User: The target is the damage-inducible protein DinB from Terriglobia.

Target sequence: MNPAEAKGIANMWIEGIEREYETTKKVVAAIPESQLDFKLGDKGRTMRELAWHLVASEAWFADGIIKGDFSHAEAAAPAGGVSAMTAFYNNELPGKIAKVKQLSGDDLSKIINFFGVMQVPNVMLLGFWNNHSIHHRGQLSTYLRAVNAHVPSIYGGSADEPFQMPAGA

Starting minibinder: MLPLEERIARLRAKVEARLAEVRSAPDADSPDNRFLAELLERMRRKLETTAPSLEFFVDMPLDDPEFEGFLAMGLAWDRYQRRHS

Structure prediction before any mutation:
Amino acid sequence: MNPAEAKGIANMWIEGIEREYETTKKVVAAIPESQLDFKLGDKGRTMRELAWHLVASEAWFADGIIKGDFSHAEAAAPAGGVSAMTAFYNNELPGKIAKVKQLSGDDLSKIINFFGVMQVPNVMLLGFWNNHSIHHRGQLSTYLRAVNAHVPSIYGGSADEPFQMPAGA
Amino acid sequence: MLPLEERIARLRAKVEARLAEVRSAPDADSPDNRFLAELLERMRRKLETTAPSLEFFVDMPLDDPEFEGFLAMGLAWDRYQRRHS
Repeated sequence: MNPAEAKGIANMWIEGIEREYETTKKVVAAIPESQLDFKLGDKGRTMRELAWHLVASEAWFADGIIKGDFSHAEAAAPAGGVSAMTAFYNNELPGKIAKVKQLSGDDLSKIINFFGVMQVPNVMLLGFWNNHSIHHRGQLSTYLRAVNAHVPSIYGGSADEPFQMPAGA
Repeated sequence: MLPLEERIARLRAKVEARLAEVRSAPDADSPDNRFLAELLERMRRKLETTAPSLEFFVDMPLDDPEFEGFLAMGLAWDRYQRRHS
């Protein structure tokens, strides 16, 4: 993959990532503090673990893509609950996305030796980031429904946020 | 969180099961399945190491969608290279 091709692909993924960031903010912020220990099934993540994995993994992908190296841990979960996780996401992700946008075609076409087992161009990890985040956000929306919380609109509405504004507020 | 050794064992079991699937498939000798077998073998060898990077590898987000997503990304790049070589 040549540098110009890598840059073109990256620009398409970055537009998606920026759009999804705003939606993910809403979904994480909708978590009721009282429900952070809720689990869907015996072997699933808690609401807290799922929400934190969602936001921390985005920072993990971003940092790896910026460095061209993925030999780092996800950030540790903060003390506190929903407000701490949303603060992390709001404070950390915009600056990281801005740095990703500044990467050159050479940075993006660099072959990453991903954990010593897989070699892929750095730009492909933008796609993995976006797909991973959308997947877990869908899981989180299911958790919100399961605890009867408000489910924000994601793509053109939800049962709680219909595509058209309800009449008679 | 599960102990590290249990997390290693779970990922090893997934890798071994998937490798057995690939090797027993009717199309085991296809370019795709040869690539997947080699990738899964490298993952299995990684899980046998004591390198400092092992903990990061095991703790990469590898539940079922993430594990298959990881393999699919590698395969997509391998297919791209075969088309452009």

All structures and binding outcomes here are predictions, with no experiments behind them.

What does Y80H do in the binder?

Expert: Y80H leaves predicted binding about the same, so the starting design remains the baseline. Y80, in helix 4, lies against target M1 and hydrogen-bonds to target E5, while histidine finds no lasting partner. Those contacts appear dispensable.

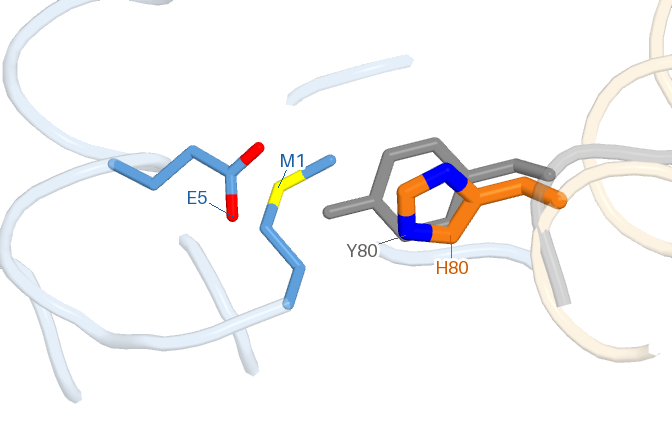
Y80H beside target M1 and E5, with the old side chain gray, the new one orange and target residues blue. Each close-up shows one of several predicted models, with close polar atoms joined by dashes; the description keeps to bonds found in a majority of the models.

User: What about E66D?

Expert: The calculation is indifferent to E66D, and it is not kept. E66, also in helix 4, hydrogen-bonds to target H53, H132 and H136. The shorter aspartate preserves those bonds, though it gives up the packing against H132 and H136.

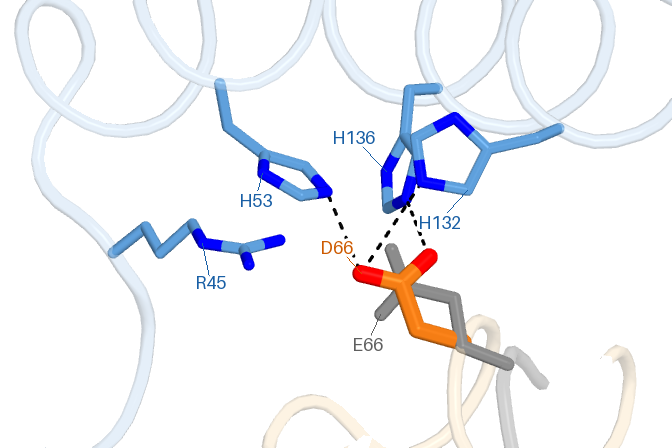
E66D with target R45, H53, H132 and H136.

User: And G74L?

Expert: G74L is predicted to weaken binding greatly and is dropped. G74 in helix 4 only grazes target M118 and V120. Leucine reaches target M118 and F128, but the binder shifts, and its K46 loses a hydrogen bond to the backbone of target F115. Glycine probably lets this helix sit close to the target.

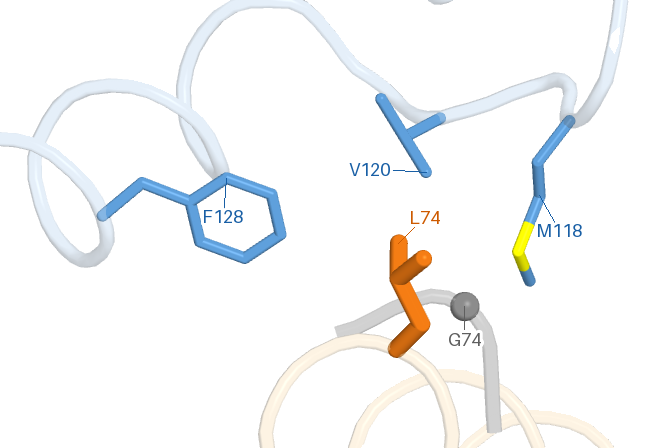
G74L with target M118, V120 and F128.

User: How does L39W/P65H fare?

Expert: Predicted binding is weaker with L39W/P65H, so the baseline stands. In helix 2, tryptophan retains leucine's contacts with target V117 and M118 and adds a hydrogen bond to the V117 backbone. In helix 4, histidine rests on target H135 as proline does. Elsewhere, binder M60 leaves target F115 and binder M73 leaves target F114. That may explain the cost, but neither mutation can be singled out.

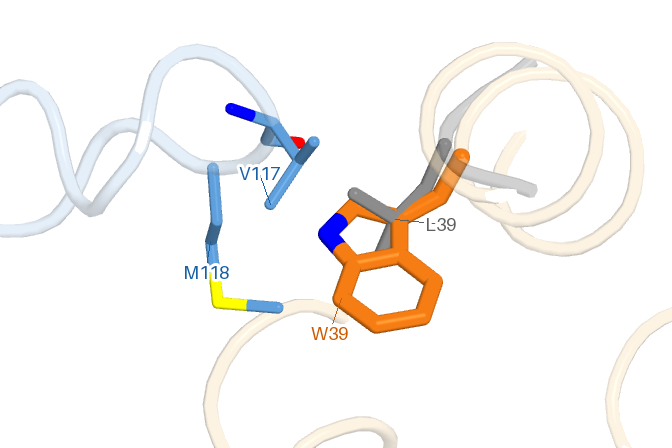
L39W with target V117 and M118.

User: What happens with F70V/W77V?

Expert: F70V/W77V is disfavored by the calculation and set aside. Both helix 4 rings become small branched side chains. Position 70 trades target F114, V117 and M118 for F128, while position 77 keeps target V120, P121 and M124 but loses M1 and I111. Together, the valines probably cover too little of this hydrophobic surface.

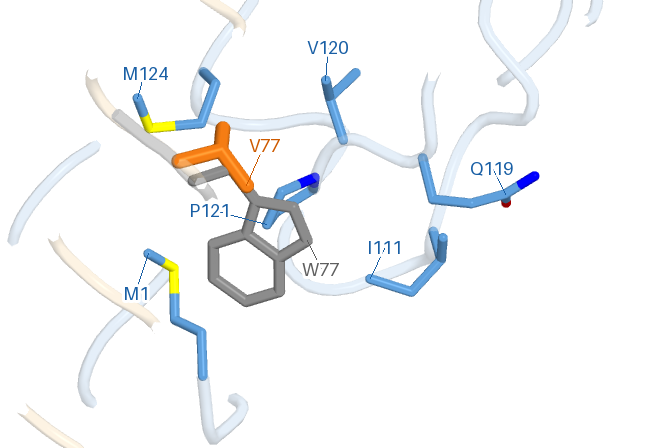
W77V with target M1, I111, Q119, V120, P121 and M124.

User: And F70I alone?

Expert: F70I makes little difference to predicted binding and is not adopted. Isoleucine keeps target F114 and exchanges V117 and M118 for F128, while binder F57 picks up target V117. An aromatic ring seems optional here, perhaps because F57 compensates.

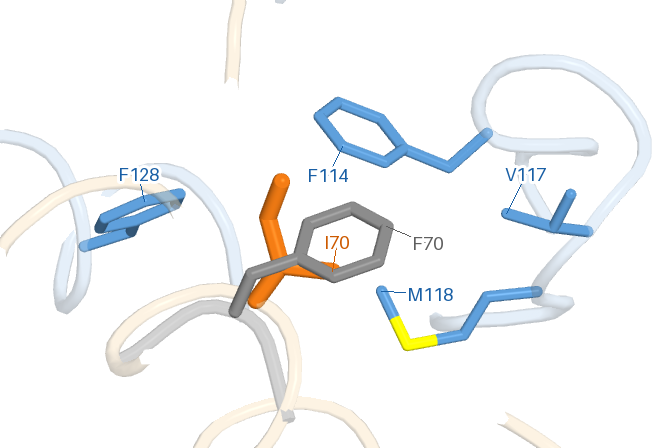
F70I with target F114, V117, M118 and F128.

User: What does the candidate G74I/W77S give?

Expert: Predicted binding is far weaker for G74I/W77S, which is discarded. I74 presses against target M118, while S77 retains only target M124 from tryptophan's broad footprint. Binder F70 also loses target V117, and binder M73 loses target F114. Crowding at 74 would fit the G74L result, though lost coverage at 77 may contribute too.

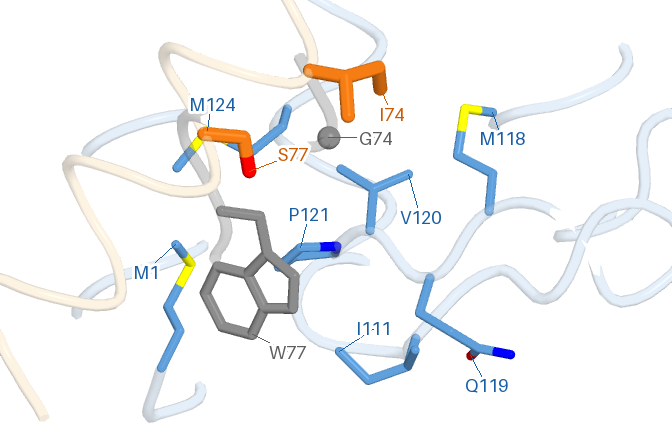
G74I/W77S with target M1, I111, M118, Q119, V120, P121 and M124.

User: How about M73T?

Expert: M73T comes out about level in the calculation, so methionine stays. From helix 4, M73 spans target F114, V120, M124, L125 and F128. Threonine touches a smaller patch, target M118, V120 and M124. The contacts do not explain why that reduction is tolerated.

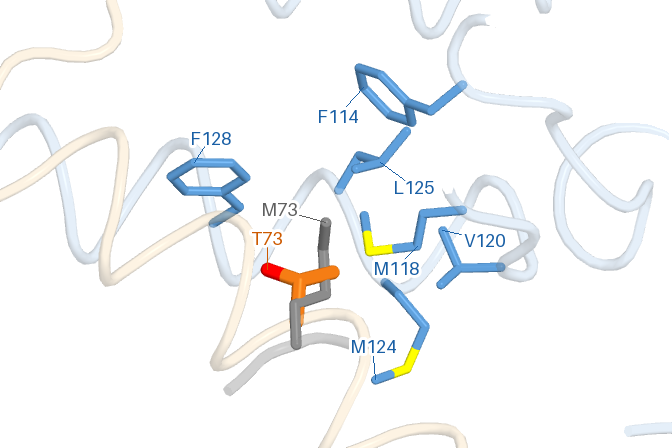
M73T with target F114, M118, V120, M124, L125 and F128.

User: What is the effect of E66S?

Expert: Predicted binding is essentially unchanged by E66S, and the baseline stays as it is. Serine merely brushes target F128 and H132, giving up glutamate's hydrogen bonds to the histidines. Those bonds apparently bring little net benefit, possibly because stripping water from a carboxylate offsets them.

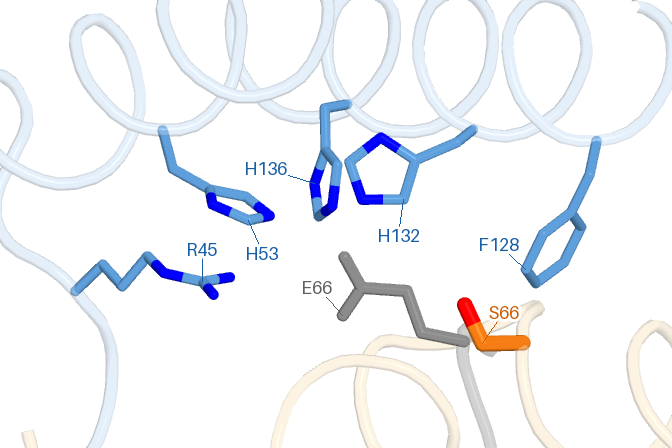
E66S with target R45, H53, F128, H132 and H136.

User: And M60E/E66D?

Expert: M60E/E66D is predicted to weaken binding and is left behind. D66 still bonds to the target histidines. In helix 3, however, M60 lies against target F115, whereas glutamate only skims target R45, and binder K46 loses its bond to the F115 backbone. Since E66D alone is neutral, the likely cause is a charge replacing a hydrophobic side chain at 60, although a joint effect remains possible.

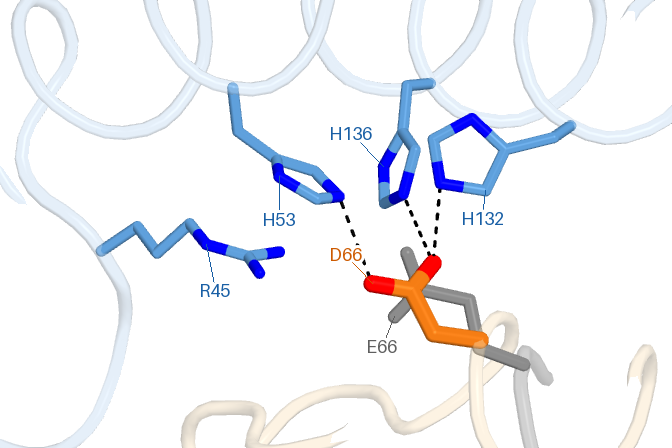
E66D with target R45, H53, H132 and H136.

User: What about R42I/G74W?

Expert: The calculation strongly disfavors R42I/G74W, and neither mutation is kept. In the baseline, R42 in helix 2 touches target V117 and hydrogen-bonds to its backbone. This candidate cannot be placed reliably on the target, so its contacts are unknown. Isoleucine's side chain cannot make that bond, and tryptophan plausibly crowds position 74, but their effects cannot be separated.

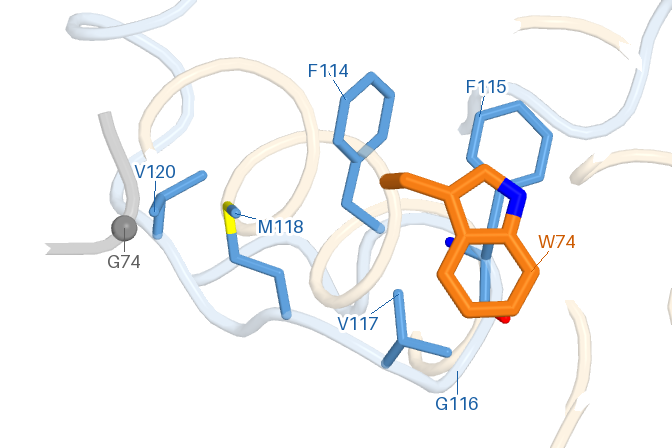
G74W laid onto the baseline's pose, with target F114, F115, G116, V117, M118 and V120.

User: How does S53N/M73L fare?

Expert: S53N/M73L is predicted to strengthen binding and becomes the baseline. S53 in helix 3 has no stable partner, whereas asparagine hydrogen-bonds to the backbone of target F70 and touches target S71 and F115. Its longer amide side chain suits the exposed backbone of a loop. L73 keeps target F114, M124 and F128, exchanging V120 and L125 for M118. Either mutation, or both, could supply the gain.

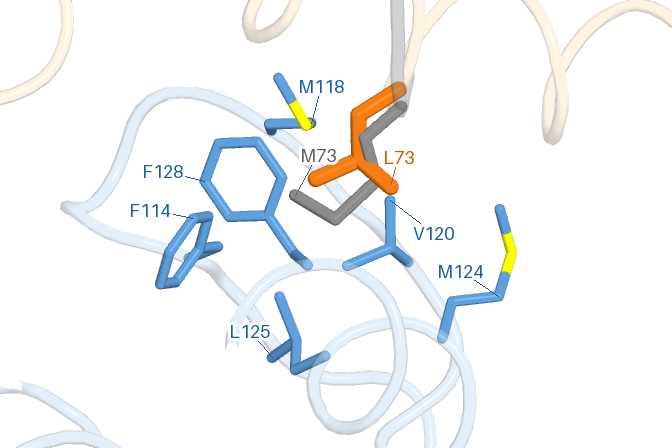
M73L with target F114, M118, V120, M124, L125 and F128.

User: What does D63I do on that baseline?

Expert: With D63I, predicted binding is weaker, so aspartate stays. D63, in the loop before helix 4, forms a salt bridge with target R45, while isoleucine makes no persistent contact. Binder N53 also loses its hold on target F70 and S71. A polar side chain at 63 may help seat the binder as a whole.

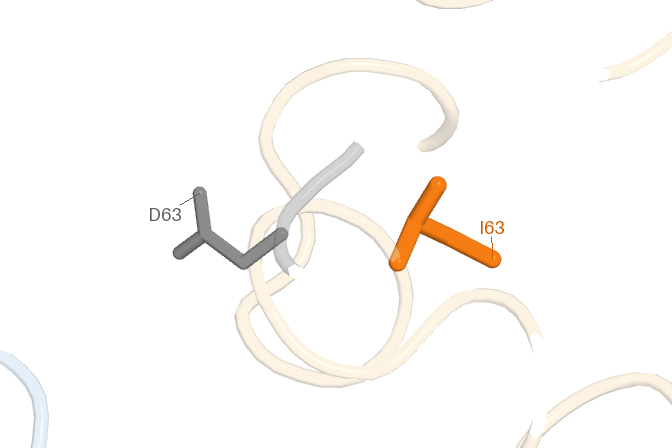
D63I with the old binder laid onto the new pose and no target residue near enough to draw.

User: And E66M?

Expert: E66M is favored by the calculation and joins the baseline. In the S53N/M73L design, E66 touches target H135 and hydrogen-bonds to H136. Methionine instead nestles against target F128, H132 and H135, and binder D63 gains hydrogen bonds to target H135 and Q139. With aspartate and serine both neutral in the starting design, this suggests that these rings reward flexible nonpolar packing more than hydrogen bonding from position 66.

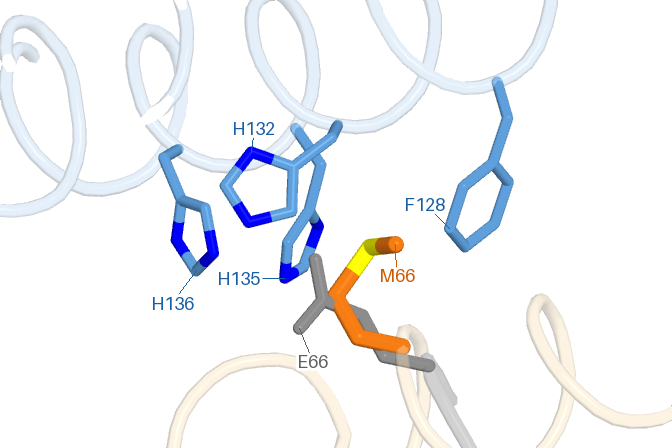
E66M with target F128, H132, H135 and H136.

User: What happens with F57M/W77I?

Expert: F57M/W77I is predicted to weaken binding sharply and is not retained. In helix 3, M57 still meets target F115 as phenylalanine does. I77 holds target V120 and P121 but loses M1, I111 and M124. Binder K46 loses its bond to the target F115 backbone, and binder L73 leaves target F114. Shrinking W77 again accompanies a decline, although F57M may share the responsibility.

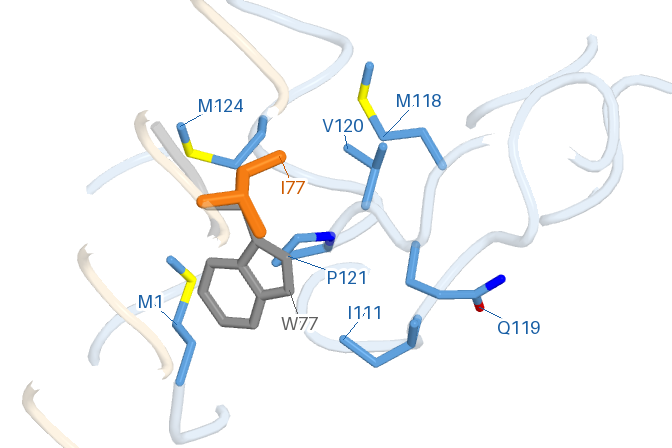
W77I with target M1, I111, M118, Q119, V120, P121 and M124.

User: Which design is best overall, and what does this target want?

Expert: The best carries S53N/E66M/M73L, with far stronger predicted binding than the start and a confidently modelled interface.

Final sequence: MLPLEERIARLRAKVEARLAEVRSAPDADSPDNRFLAELLERMRRKLETTAPNLEFFVDMPLDDPMFEGFLALGLAWDRYQRRHS

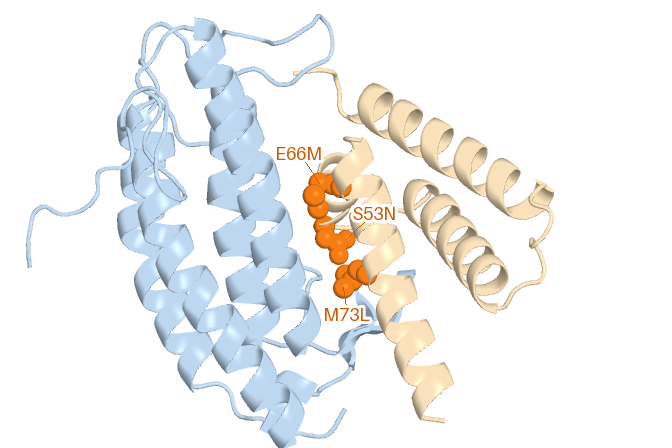
The final complex, with the target pale blue, the binder pale orange and the S53N/E66M/M73L side chains as orange spheres.

The predictions favor broad hydrophobic coverage of the target from F114 to F128. Binder L39 and M43 meet target V117, while binder F56, F57 and M60 gather around target F115. Along helix 4, binder F70 and L73 cover target F114, M118 and F128, with some latitude in side-chain size. A large ring at binder 77 appears preferred, though W77 is only ever replaced alongside another mutation. At binder 66, methionine is favored over glutamate against the target's histidine-rich helix.

Around that core, the favored design has polar anchors: binder K46 and N53 bond to target loop backbones, and binder D63 bonds to target H135 and Q139. The calculations argue against bulk at binder G74 and a hydrophobic replacement for D63 and, less certainly, against a negative charge at 60 or a smaller side chain at 77.